Scientist: The target is a YlbF family regulator from Lachnospiraceae, possibly only one domain of the full protein. Its sequence is: MDEITERVYALTEAMKENRDYQRYLFLEAELQKNRELKKQVDEFRLRNYYLQESDVDLYEAVDEVDREFQELQKIPVVNAYLDAELSVCKMIQRVLETISQEVQIAEPEI
The binder is a nanobody, and this is the parent sequence we start from: QVQLQESGGGLVEAGGSLRLSCLGSGLDVHRMYGGWFRQAPGKEREFVASIQYQHSYMNYADSVKGRFTISRDNAKNTVYLQMSSLKPEDTAVYYCAGIDYPYGSVWGQGTQVTVSS

Predicted structure:
Amino acid sequence: MDEITERVYALTEAMKENRDYQRYLFLEAELQKNRELKKQVDEFRLRNYYLQESDVDLYEAVDEVDREFQELQKIPVVNAYLDAELSVCKMIQRVLETISQEVQIAEPEI
Amino acid sequence: QVQLQESGGGLVEAGGSLRLSCLGSGLDVHRMYGGWFRQAPGKEREFVASIQYQHSYMNYADSVKGRFTISRDNAKNTVYLQMSSLKPEDTAVYYCAGIDYPYGSVWGQGTQVTVSS
């Protein structure tokens, strides 16, 4: 195993030990105890994803997704879960951005 | 032992103001979801306000928007609910709730708010 691969595994172990990741795993398990609620949350997440892929009638669709989000946020475990998911996504994004910034390939010049 | 303890309830005239406090013991309120709920006699407990741990997103029930403000003071390990322009319909027992790793769900015992007309 090469040196880079070893250090990547060390990085992913540090990420798994991070409180934000551990919090996410805990809350995802808590949410899964209510399978109907988990299904409702996942259906919201899917609708939100497809809305961002769509180019039709965005104002009313955005309003409906925002209202659904506000209603789901009233349920404590759902609120905490969505917050934790965002934190993990942001952690992963920071790692990827750091890699891209520190290890660059020059653009071709013609 | 982890606990949430509410205080600041009482009797107030309509149009008045109160500040509820939720003191954390054995946990850090700035590292968890913070929420306020209320229950009037004969009714189901309903959501009032919440504040997220990581992203400080705040959410309010429609009936209290513009009148109530949720906040957090990390130095005092306390979550607040500032209530203003109080109405008789706001009369209820107010509960503080938290949820996060590793504590799970934690609820306070409640504080009575009574708004007289």
Where on the target does it sit?

Colleague: On a helical surface. One part of it includes the target's R19, D20, R23, F26 and L27, and another includes P76, N79, A80, D83, S87 and K90. So it mixes greasy patches with both charges. In the starting model, the binder's Y33 (CDR1) packs against the target's P76 and N79. Q54 and H55 (CDR2) lie near D83, and D100 (CDR3) forms salt bridges with R19 and R23. Both the structures and the binding outcomes here are computed from modelled complexes; nothing is measured.

Scientist: Is the N59D/G104S variant worse at binding than the parent sequence?

Colleague: Yes, it is predicted to be far worse, so the parent sequence stays. N59, in CDR2, uses its side chain to hydrogen-bond the target's backbone at Q70. G104, in CDR3, only comes near the target's F26. The variant yields no pose that can be trusted, so its new contacts are unknown. Swapping a neutral amide for a negative charge may cost the Q70 bond, but that is an inference, and G104S could contribute too.

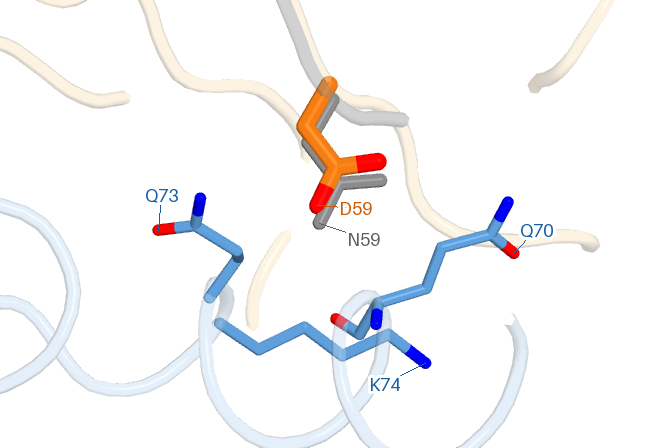
Close-up of N59D laid onto the earlier design's pose, with the old side chain in gray, the new one in orange and the target's Q70, Q73 and K74 in blue. Dashes in these pictures mark polar contacts in a single prediction; only those that persist from model to model count as bonds in the text.

Scientist: What verdict would you give Y57H/I99V, one replacement in CDR2 and one in CDR3?

Colleague: Favourable; binding is predicted to go up, and both replacements are carried forward. The contacts don't say why. Y57 packs on the target's F69 and Q73, while H57 only grazes Q73. I99 packs on P76, V77 and A80, and the slightly shorter V99 keeps P76 and A80 but loses V77. On paper that is less contact, not more. The two changes arrive together, so neither earns the credit alone.

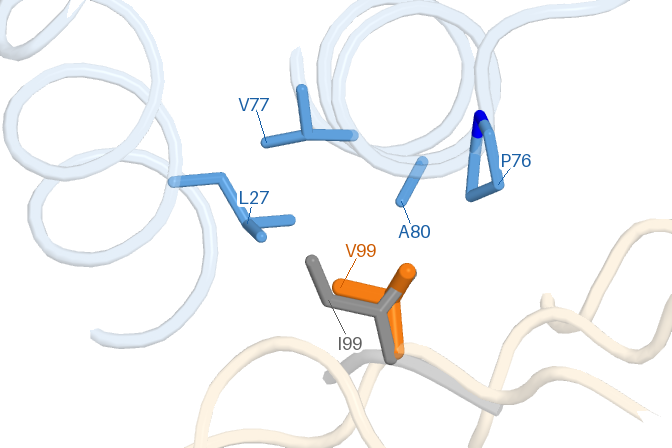
Close-up of I99V beside the target's L27, P76, V77 and A80.

Scientist: Explain what Y33R/G104Q does to the binding of the binder.

Colleague: It is predicted to impair binding severely, and the parent sequence is kept. Y33 lays an aromatic side chain against the target's P76 and N79. G104 sits loosely by F26 and E30. No reliable pose emerges for the variant. A plausible reason is that a charged, flexible arginine is a poor substitute for an aromatic ring against a proline, though G104Q is not ruled out as a cause.

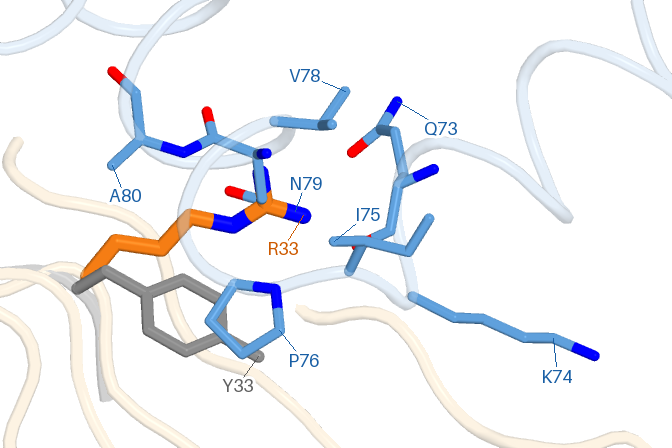
Close-up of Y33R laid onto the earlier design's pose, near the target's Q73, K74, I75, P76, V78, N79 and A80.

Scientist: Is the P102V/Y103F variant, with two neighbouring CDR3 replacements, worse at binding than the parent sequence?

Colleague: Yes, far worse by prediction, and neither replacement is kept. Both P102 and Y103 make only slight contact with the target's F26, so the interface gives little warning of such a large drop. The variant has no dependable pose either. The contacts leave this one unexplained.

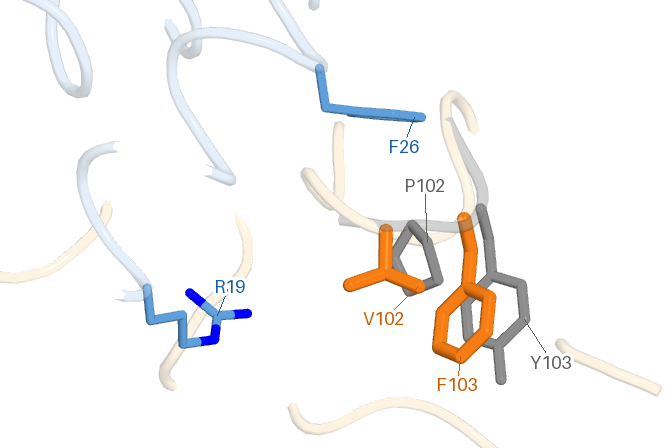
Close-up of P102V and Y103F laid onto the earlier design's pose, near the target's R19 and F26.

Scientist: What verdict would you give Q54F/Y103D/S105E, with one replacement in CDR2 and two in CDR3?

Colleague: Favourable; the predicted binding rises, and all three join the parent sequence. Q54's side chain hydrogen-bonds the target's D20 and S87. F54 gives those bonds up but packs across D20, D83, A84 and S87, while its backbone still bonds D83. D103 stays near F26, much as Y103 does. E105 now packs on P76, where S105 has no steady contact. The broader packing of F54 is a likely contributor, but the three replacements aren't separated.

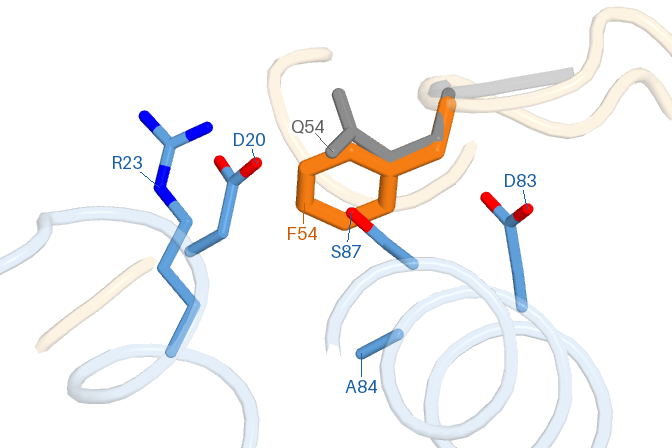
Close-up of Q54F beside the target's D20, R23, D83, A84 and S87.

Scientist: Explain what R31V/P102G does to binding. One is in CDR1, the other in CDR3.

Colleague: It is predicted to enhance binding, and both replacements carry forward. R31 packs on the target's R19, placing two positive charges close together, and its backbone bonds R23. V31 has no steady contact at all. G102 stays near F26, as P102 does, and H55 gains a hydrogen bond to K90. Relief of the repulsion between R31 and R19 probably helps, though P102G may share the credit.

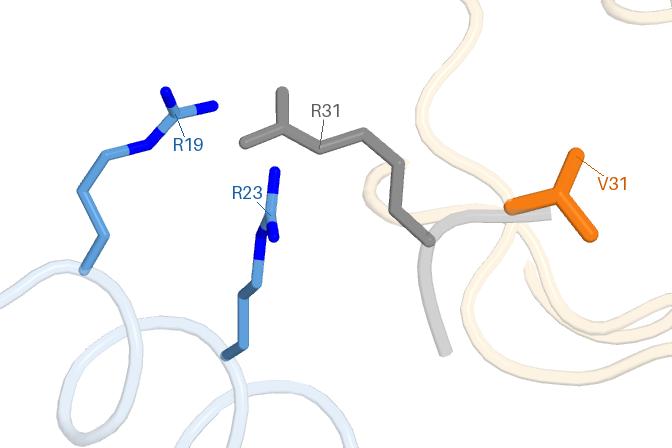
Close-up of R31V near the target's R19 and R23.

Scientist: Is the Y33D/Y101K/G102V variant worse at binding than the parent sequence?

Colleague: Yes, it is predicted to be much worse, and the parent sequence is unchanged. D33 leaves P76 and N79. It gains a salt bridge with the target's R23, but it also sits close to D83, another negative charge. K101 keeps its packing on F26 and loses R23, while V102 still only brushes F26. The binder's M32 also loses its packing on R23, F26 and L27. New hydrogen bonds from Q52 to N79 and from N59 to the backbone of Q70 don't make up for this. The lost aromatic packing at 33 is a reasonable suspect among the three.

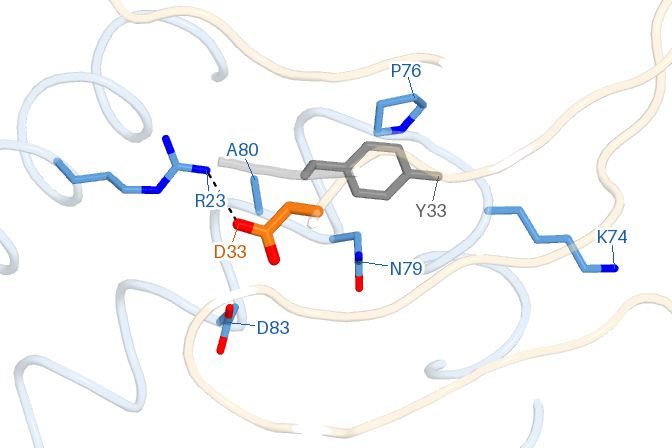
Close-up of Y33D beside the target's R23, K74, P76, N79, A80 and D83.

Scientist: What verdict would you give N59T/G102E, in CDR2 and CDR3?

Colleague: Unfavourable; binding is expected to go down, plainly but less drastically than with Y33D/Y101K/G102V. The parent sequence stays. N59 now lies loosely beside the target's Q73 and N79, and T59 keeps only the touch on Q73. E102 is as near F26 as G102 is, and H55 even gains packing on K90. These shifts are too small to account for the drop.

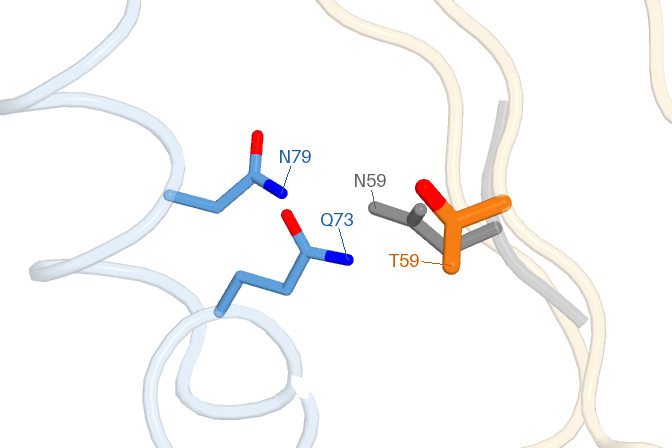
Close-up of N59T near the target's Q73 and N79.

Scientist: Explain what Y33S/H55E does to the binding of the binder.

Colleague: It is predicted to impair binding badly, so neither replacement is kept. S33 packs on the target's A80 and hydrogen-bonds D83, but loses P76 and N79. H55 bonds D83 through both backbone and side chain, bonds K90, and packs on L86 and S87. E55 forms a salt bridge with K90 and keeps the backbone bond, but its side chain no longer bonds D83. M32 again loses its packing. Serine is probably too small to replace the tyrosine's packing, and the salt bridge at 55 doesn't rescue the variant.

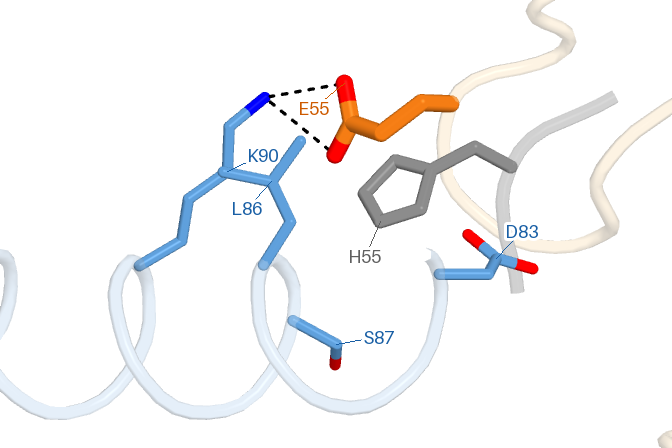
Close-up of H55E beside the target's D83, L86, S87 and K90.

Scientist: Is the Y33L/Q52K variant worse at binding than the parent sequence?

Colleague: Yes, far worse according to the prediction, and the parent sequence holds. Y33 still packs on P76 and N79, and Q52, in CDR2, packs on the target's D83. The variant gives no credible pose to compare. Leucine is greasy but not aromatic, so greasiness alone may not be enough at 33. Q52K is an equally possible culprit.

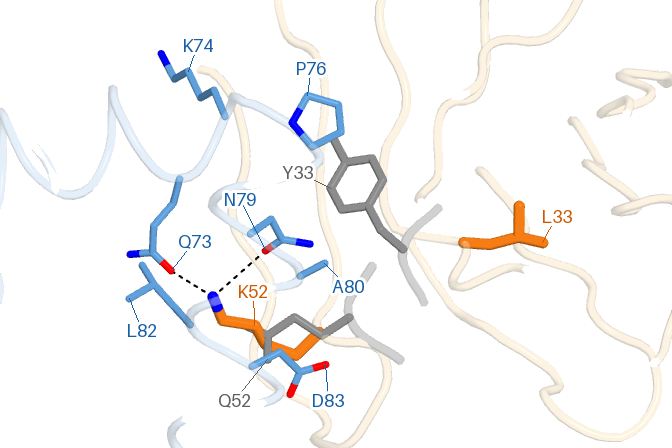
Close-up of Q52K and Y33L near the target's Q73, K74, P76, N79, A80, L82 and D83.

Scientist: What verdict would you give Q52K/Y53L, two adjacent CDR2 replacements?

Colleague: Strongly unfavourable; binding is predicted to fall a long way, and neither is adopted. K52 still packs on D83, yet no salt bridge appears. Y53 packs on and hydrogen-bonds the target's R23, and its backbone bonds D83. L53 keeps only the backbone bond, and H55 loses its own backbone bond to D83. Leucine's side chain can't hydrogen-bond, which likely explains the lost bond to R23, if not the whole drop.

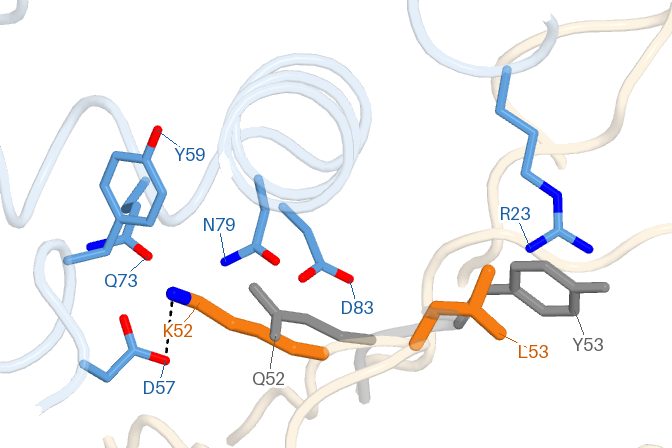
Close-up of Q52K and Y53L near the target's R23, D57, Y59, Q73, N79 and D83.

Scientist: Explain what M32Q/S50F/D103E does to binding, with one replacement in each CDR.

Colleague: It is predicted to impair binding heavily, and the parent sequence remains. M32 packs on the target's R23, F26 and L27; Q32 keeps only R23. F50 gains packing on N79, and E103 stays loosely by F26. Elsewhere, Y53 and F54 lose their packing on R23, and H55 loses its bond to K90. A polar glutamine probably suits the greasy F26 and L27 less well than methionine does, though the other two replacements could also matter.

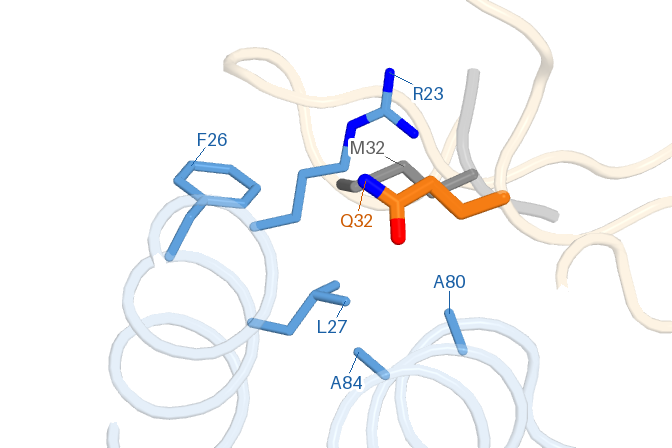
Close-up of M32Q beside the target's R23, F26, L27, A80 and A84.

Scientist: Is the Q52K/F54R/H55S variant, all in CDR2, worse at binding than the parent sequence?

Colleague: Yes, the prediction puts it far behind, and nothing is carried forward. F54 packs on the target's D20, R23, D83, A84 and S87. R54 swaps that for a salt bridge with D20 and sits close to R23, which is also positive. S55 makes no steady contact, so all of H55's contacts vanish, and K52 only skims F69 and D83. The lost packing and bonds across CDR2 fit the drop, without singling out one replacement.

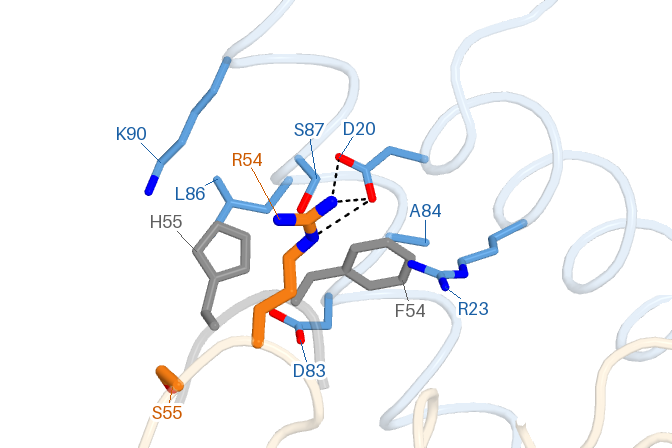
Close-up of F54R and H55S near the target's D20, R23, D83, A84, L86, S87 and K90.

Scientist: What verdict would you give Y53H/F54H/G104F?

Colleague: Unfavourable; binding is predicted to drop sharply, and the parent sequence is retained. Y53 and F54 together cover R23 and D83, with F54 also reaching D20, A84 and S87. G104 is only loosely near F26 and E30. There is no usable pose for the variant. Histidine is smaller and more polar than either aromatic it replaces, so weaker packing is a fair guess, but G104F clouds the picture.

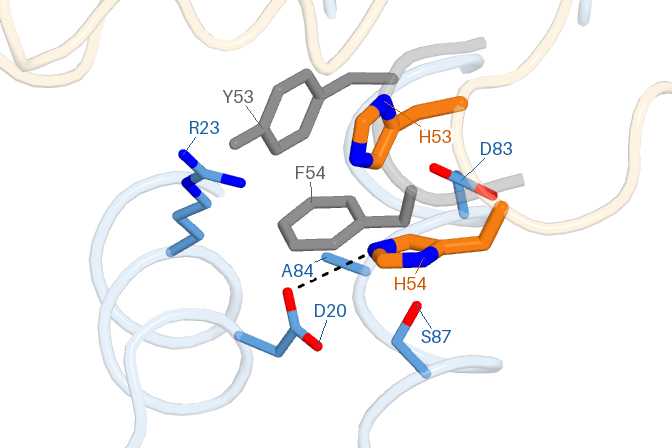
Close-up of F54H and Y53H near the target's D20, R23, D83, A84 and S87.

Scientist: Explain what Y33R/F54W/N59S does to the binding of the binder.

Colleague: It is predicted to impair binding severely, and none of the three is kept. Y33 and F54 hold the packing already described, while N59 merely touches Q73 and N79. The model settles on no convincing pose. Arginine at 33 again removes the aromatic ring facing P76, a likely part of the problem. Whether tryptophan at 54 is harmful by itself can't be told from this combination.

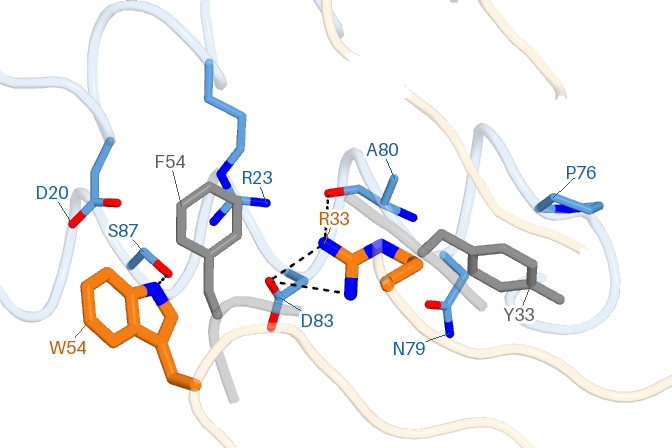
Close-up of F54W and Y33R near the target's D20, R23, P76, N79, A80, D83 and S87.

Scientist: Is the Q52H/H55R/E105I variant worse at binding than the parent sequence?

Colleague: Yes, far worse as predicted, so the parent sequence stands. Q52 packs on D83, H55 bonds D83 and K90, and E105 packs on P76. The variant's pose can't be trusted, so what replaces those contacts is unknown. One possibility is that R55 brings a positive charge towards the target's K90, but the other two replacements may be involved.

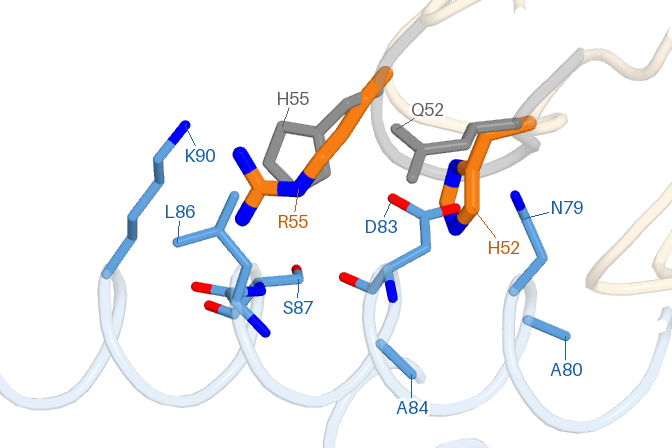
Close-up of H55R and Q52H laid onto the earlier design's pose, near the target's N79, A80, D83, A84, L86, S87 and K90.

Scientist: Which sequence is the overall best, then?

Colleague: The one carrying R31V, Q54F, Y57H, I99V, P102G, Y103D and S105E. It is predicted to bind far better than the starting sequence, with only moderate confidence in its modelled interface: QVQLQESGGGLVEAGGSLRLSCLGSGLDVHVMYGGWFRQAPGKEREFVASIQYFHSHMNYADSVKGRFTISRDNAKNTVYLQMSSLKPEDTAVYYCAGVDYGDGEVWGQGTQVTVSS

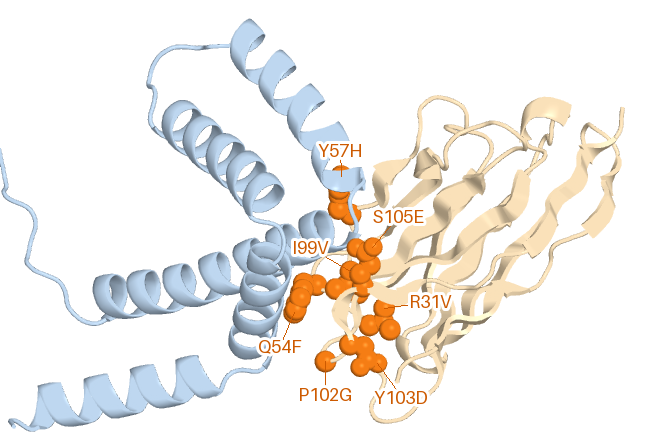
The whole final complex, with the target in pale blue, the binder in pale orange and the side chains that differ from the start as orange spheres.

Scientist: What does this target want from a binder?

Colleague: The predictions favor an aromatic at 33, against the target's P76 and N79: arginine, aspartate, serine and leucine all appear in far weaker variants, though always with other changes. They also favor a greasy M32 over F26 and L27, and Y53 to pack on and bond R23. F54 suits the patch from D20 to S87, where arginine, histidine and tryptophan all feature in losing combinations. H55 serves D83 and K90 better than glutamate, serine or arginine appear to.

Keep Q52 and N59 too, since every variant that changes either is predicted to lose, even though N59 touches little in the final model. In CDR3, V99 and E105 pack on P76, and Y101 packs on R23 and F26.

As for what to avoid, don't place a positive charge by R19 or R23, or a negative one by D83. Don't count on a new salt bridge to repay lost packing: D33, E55 and R54 each form one, and all three variants are predicted to be far worse. And treat 102 to 104 with care, because replacements there accompany both gains and large losses that the contacts don't explain.